Side-chain swaps in a nanobody against ferredoxin:thioredoxin reductase

The target is ferredoxin:thioredoxin reductase from a Euryarchaeota archaeon.

Target sequence: MTAAISDEEIEKHTNTLRNFAKSTGYTLNPDDAFLRIIVIGLLENKKRFGYASCPCRIADGQLEKDKDIICPCVYRDPDLVEYGRCLCGLYVNEDYISGKKGREPIPDRRKTHKMSR

Starting nanobody, numbered sequentially along the chain: EVQLVESGGGLVQAGGSLRLSCAASGFYLIFSDTTWYRQAPGKEREWVAAIERGYGTNYADSVKGRFTISRDNSKNTVYLQMNSLKPEDTAVYYCNVEKYPFRRIGEYYWGQGTQVTVSS

All structures and effects here are computed, and none is measured by experiment.

Problem 1. My colleague expects Arg53Ile in CDR2 with Pro101Tyr in CDR3 to weaken the starting nanobody's binding. Do you agree? Solution. No, predicted binding is stronger. Ile53 keeps arginine's contacts with target Cys56 and Ile58 and adds Arg57, so a compact hydrophobe may suit this loop. Tyr101, like the proline, rests against target Arg48. Binder Arg103 gains a backbone hydrogen bond to target Ala59, while binder Tyr55 leaves target Arg85. Neither swap can be credited alone, and this candidate becomes the incumbent.

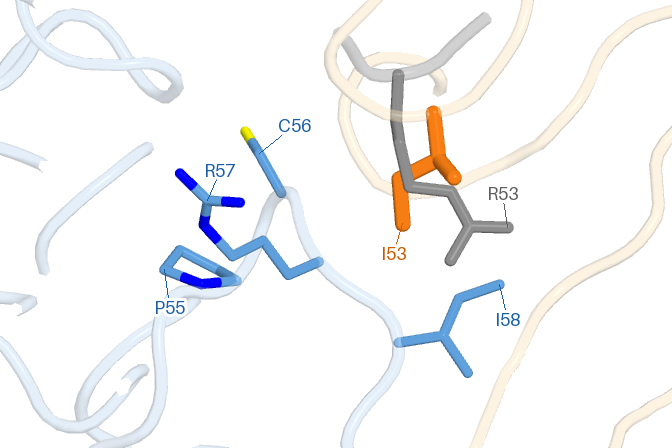
Arg53Ile beside target Pro55, Cys56, Arg57 and Ile58, with the old side chain gray, the new one orange and target residues blue. Here and below, any dashes link polar atoms that lie close in one sampled model; the text follows the consensus of the predictions, so the two can differ.

Problem 2. Is Phe102Thr in CDR3 a neutral change? Solution. No, it is predicted to be beneficial. Threonine retains phenylalanine's contact with target Phe49 and also meets Asp60. A small polar side chain plausibly fits better between an aromatic ring and a carboxylate. The swap joins the incumbent.

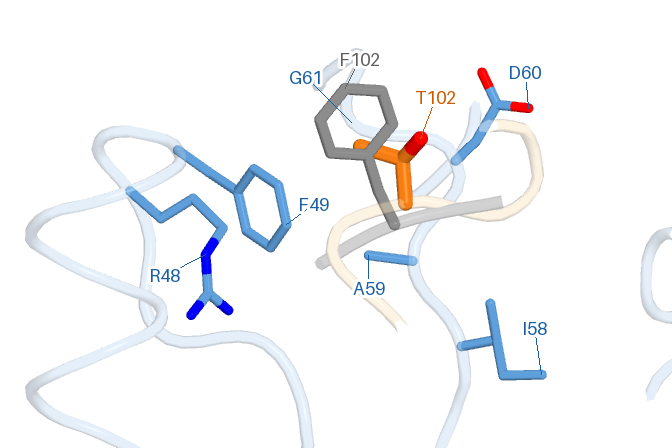
Phe102Thr with target Arg48, Phe49 and Ile58 through Gly61.

Problem 3. Does Tyr28Val in CDR1 with Arg104Ser in CDR3 improve recognition? Solution. No, predicted recognition worsens sharply, and no reliable pose emerges. Binder Tyr28 lies against target Ile37 and Ile40, a hydrophobic helix face that valine may be too short to cover. Arg104 has no stable contact to lose, which points toward position 28 without proving it.

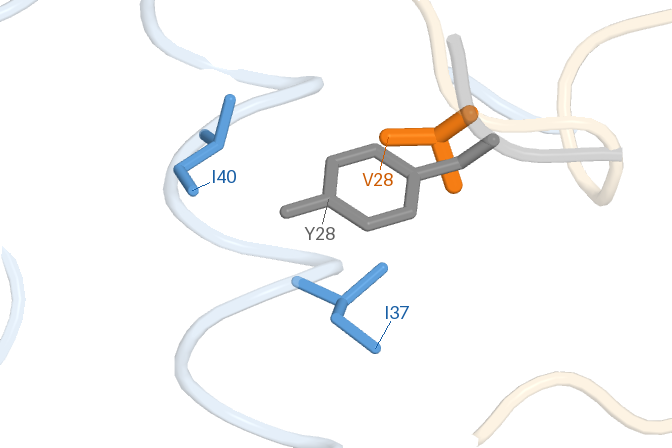
Tyr28Val with target Ile37 and Ile40.

Problem 4. Would Gly54Asn in CDR2 with Arg104Tyr in CDR3 hurt binding? Solution. No, it is expected to have no real effect. Gly54 grazes target Cys56 and Leu87, whereas asparagine grazes Leu87, Ile106 and Asp108. Tyr104 brushes target Asp60 and Met115, and binder Ile53 loses target Arg57. These small changes may balance, and the incumbent stays.

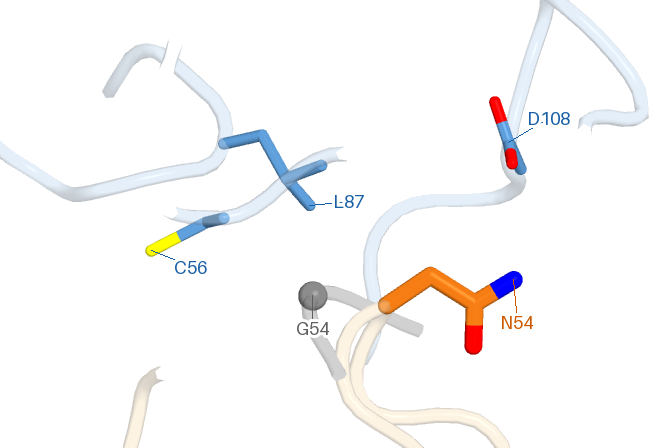
Gly54Asn with target Cys56, Leu87 and Asp108.

Problem 5. True or false: Phe31Tyr in CDR1 with Ile53Val in CDR2 would boost affinity. Solution. False; predicted affinity falls steeply, leaving the pose uncertain. Binder Phe31 nestles among target Ile37, Ile38, Gly41, Pro55 and Cys56, where a hydroxyl may find neither room nor a partner. Valine also shortens the side chain lying along target Cys56 to Ile58. Either swap could be responsible.

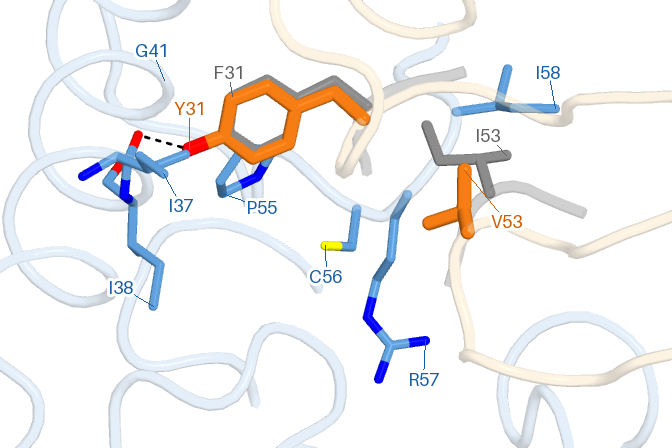
Phe31Tyr and Ile53Val with target Ile37, Ile38, Gly41 and Pro55 through Ile58.

Problem 6. Tell me plainly whether Ile30Met in CDR1 with Arg103His in CDR3 helps or harms binding. Solution. The prediction is severe harm, with no dependable placement. Binder Ile30 sits against target Phe34 and Cys56, where flexible methionine may fit less snugly. Binder Arg103 forms a salt bridge with target Asp60 beside its backbone bond to Ala59. Histidine, shorter and mostly uncharged, probably cannot keep that bridge, though the two effects are not separated.

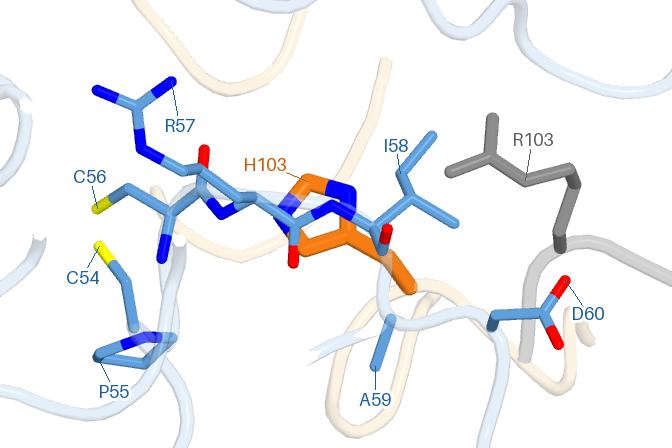
Arg103His, laid onto the incumbent's pose, with target Cys54 through Asp60.

Problem 7. My colleague thinks Ile30Phe in CDR1 makes a poorer binder than the incumbent. Is that so? Solution. Yes, the prediction agrees. The ring keeps target Phe34 and Cys56 and adds Cys88, but binder Phe31 loses target Ile38, and binder Ile53 loses target Arg57. The extra bulk seems to gain one contact by dislodging its neighbors.

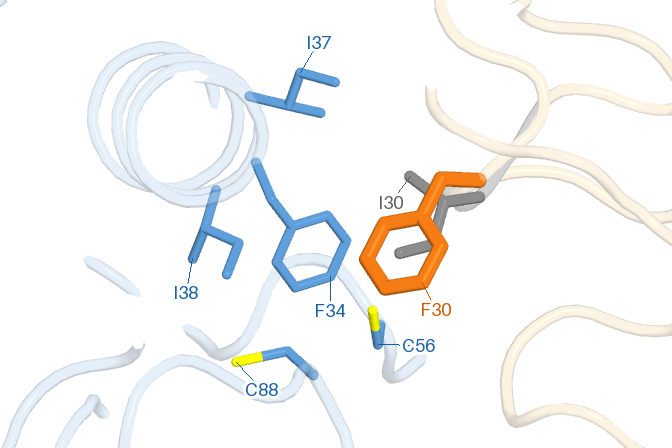
Ile30Phe with target Phe34, Ile37, Ile38, Cys56 and Cys88.

Problem 8. Is Ile30Val with Phe31Lys, both in CDR1, neutral for binding? Solution. No, it is predicted to be detrimental. Both positions lose their hold on the target's helix and Cys56, and the nanobody adopts a different pose. Putting a charge into Phe31's nonpolar niche is the likelier cause, although the smaller valine may contribute.

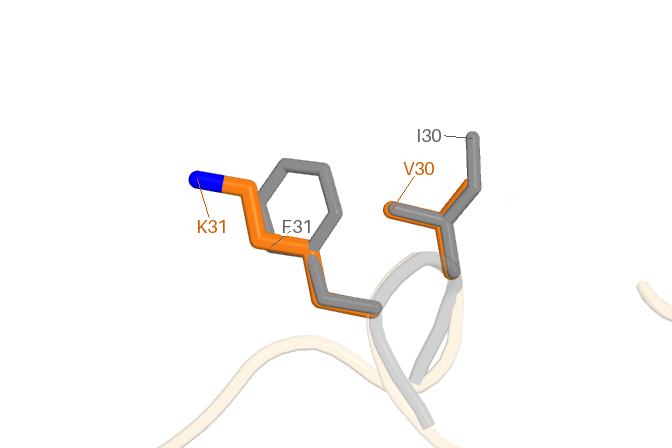
Phe31Lys and Ile30Val, with the incumbent laid onto the new pose and no target residue near enough to draw.

Problem 9. Does Asp33Ser in CDR1 with Asn96Ser at the base of CDR3 improve recognition? Solution. No; predicted recognition is essentially unaffected. Neither position engages the target consistently before or after, which probably explains the indifference. The swaps are not kept.

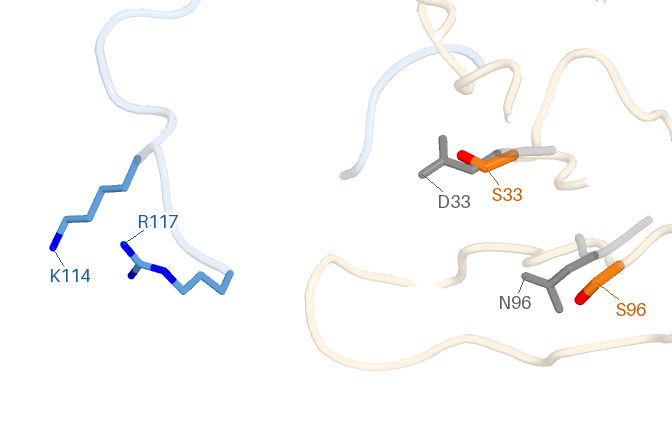
Asp33Ser and Asn96Ser with target Lys114 and Arg117.

Problem 10. Would Ile53Tyr in CDR2 hurt how the nanobody sticks? Solution. Yes, it is predicted to hurt badly, and no convincing pose remains. Isoleucine fits along target Cys56, Arg57 and Ile58. This stretch accommodates the starting arginine, which is long but flexible, so tyrosine's broad, rigid ring is the probable obstacle.

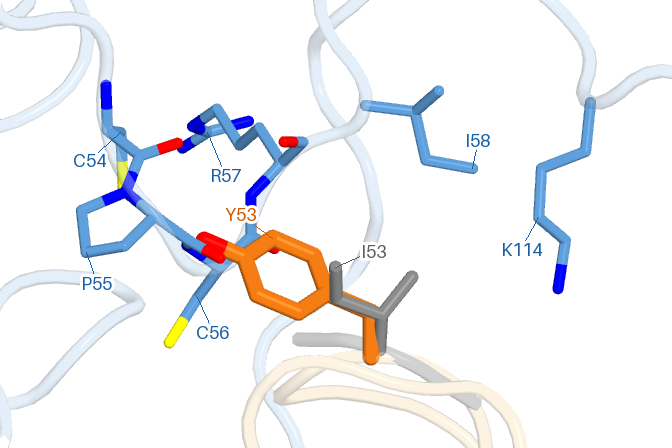
Ile53Tyr, laid onto the incumbent's pose, with target Cys54 through Ile58 and Lys114.

Problem 11. True or false: Ile53Arg with Gly56Arg, both in CDR2, would raise affinity. Solution. False; computed affinity goes down. The restored Arg53 meets target Cys56 and Ile58 but misses Arg57, and binder Tyr55 returns to target Arg85. Binder Arg56 only skims target Pro105, where glycine has no stable contact. This fits a preference for isoleucine at 53, without isolating it.

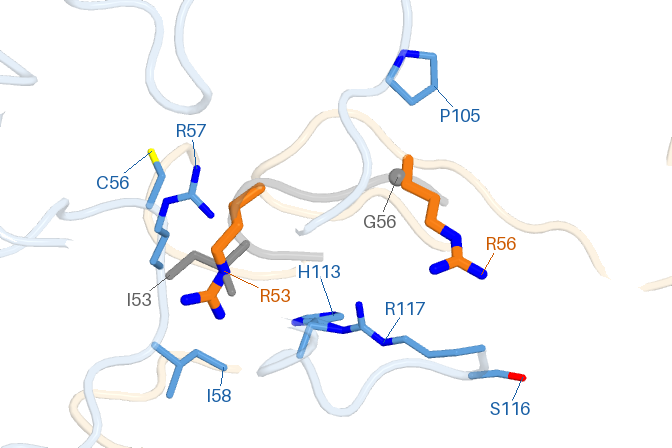
Ile53Arg and Gly56Arg with target Cys56, Arg57, Ile58, Pro105, His113, Ser116 and Arg117.

Problem 12. Plainly, does Glu52Lys in CDR2 with Arg104Tyr in CDR3 help or harm binding? Solution. It is predicted to help, and both swaps enter the incumbent. Position 52 makes no lasting contact with either charge, and Tyr104 merely brushes target Asp60, so the contacts do not explain the gain. Arg104Tyr also appears in the neutral fourth candidate, but neither swap is tested alone.

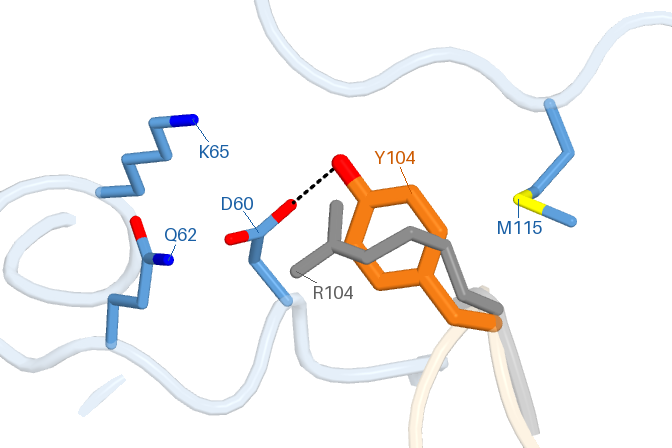
Arg104Tyr with target Asp60, Gln62, Lys65 and Met115.

Problem 13. My colleague expects Gly56Pro in CDR2 with Tyr100Trp in CDR3 to bind more poorly than the incumbent. What is your opinion? Solution. The prediction backs your colleague by a wide margin. Trp100 still meets target Ile58, as tyrosine does, but Pro56 loses glycine's light touch on target Pro105. The pose shifts, and a new backbone hydrogen bond from binder Gly54 to target Asp108 does not compensate. Proline's rigidity or tryptophan's bulk could be the cause.

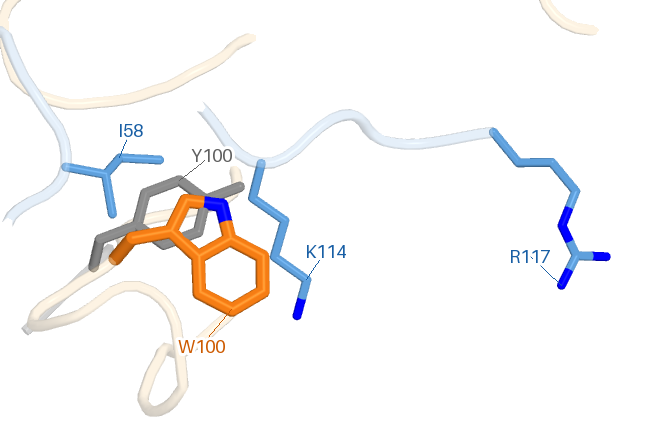
Tyr100Trp with target Ile58, Lys114 and Arg117.

Problem 14. Is Tyr55Gly with Gly56Arg, both in CDR2, a neutral change? Solution. Yes, it is about neutral in the prediction. Position 55 gives up its contact with target Asp108, and binder Arg56 comes near the like charge of target Lys114. Both look unfavorable yet cost little, suggesting that this edge of the interface carries little load. The incumbent stays.

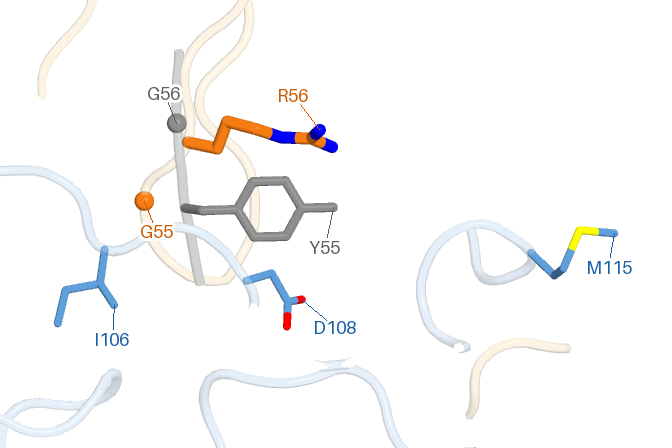
Tyr55Gly and Gly56Arg with target Ile106, Asp108 and Met115.

Problem 15. Does Gly54Asn with Gly56Arg, both in CDR2, improve recognition? Solution. No, predicted recognition worsens. Asn54 settles against target Leu87 but loses glycine's faint contacts with Cys56 and Ile106, while binder Arg56 finds no stable partner. Each swap also occurs in a neutral candidate, so context seems to matter; losing both glycines may constrain the loop.

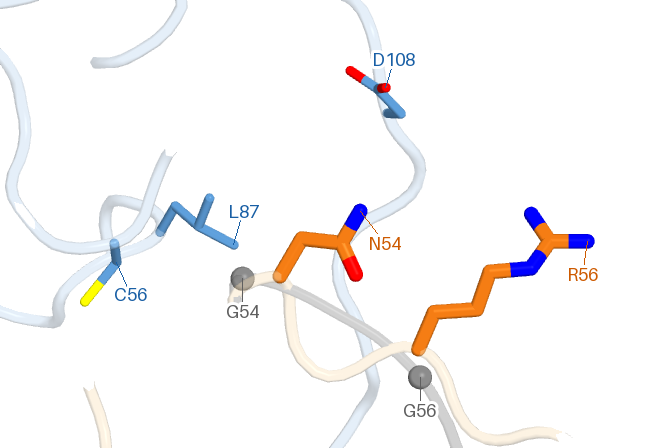
Gly54Asn and Gly56Arg with target Cys56, Leu87 and Asp108.

Problem 16. Would Ser32Ala in CDR1 with Gly54Asn in CDR2 hurt binding? Solution. Yes, it is predicted to hurt. Position 32 has no regular contact either way. Asn54 again leans on target Leu87, while binder Ile53 loses target Ile58 and framework Asn73 loses target Phe34. Asparagine may nudge the nanobody off these contacts, though an indirect effect of alanine remains possible.

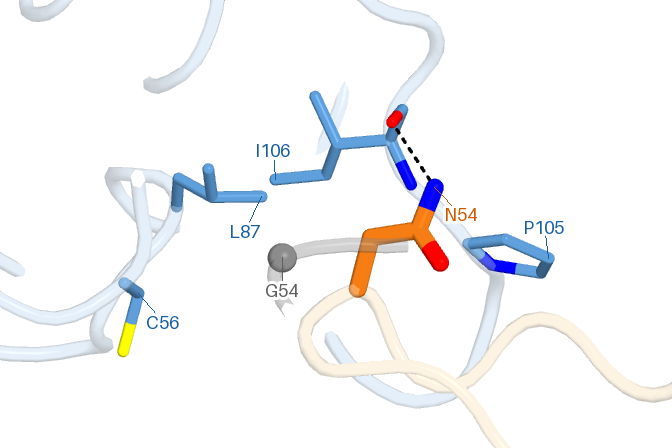
Gly54Asn with target Cys56, Leu87, Pro105 and Ile106.

The best design is the twelfth candidate, carrying Glu52Lys, Arg53Ile, Pro101Tyr, Phe102Thr and Arg104Tyr. It is predicted to bind far better than the start, with moderate confidence in its interface.

Final sequence: EVQLVESGGGLVQAGGSLRLSCAASGFYLIFSDTTWYRQAPGKEREWVAAIKIGYGTNYADSVKGRFTISRDNSKNTVYLQMNSLKPEDTAVYYCNVEKYYTRYIGEYYWGQGTQVTVSS

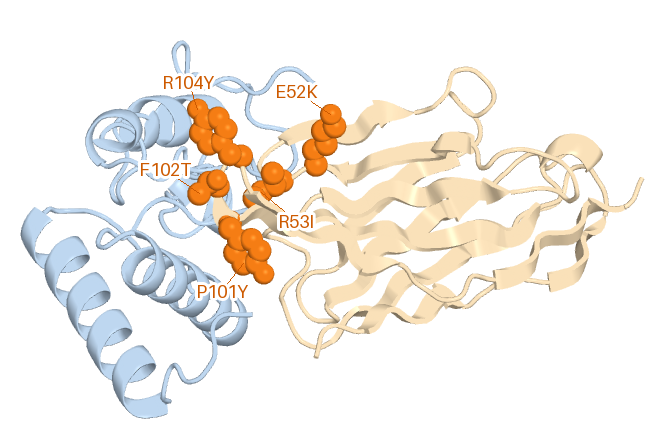
The final complex, with the target pale blue, the binder pale orange and the changed side chains as orange spheres.

The predictions favor closely fitted hydrophobes on the target's Phe34 to Gly41 helix and Pro55 to Ile58 loop: binder Tyr28 and Phe31 as aromatics, Ile30 and Ile53 as branched aliphatics, and Tyr100 against target Ile58. In CDR3 they favor small, polar Thr102 between target Phe49 and Asp60, and Arg103 pairing with target Asp60 and the Ala59 backbone, despite nearby Lys65. Binder Tyr101 on target Arg48 and a salt bridge from binder Glu98 to target Arg117 accompany these, though their separate worth is untested.

The clearest things to avoid are aromatic rings at binder positions 30 and 53. Paired swaps also caution against shrinking Tyr28, making Phe31 polar, enlarging Tyr100 or replacing Arg103, and no candidate improves on the glycines at 54 and 56.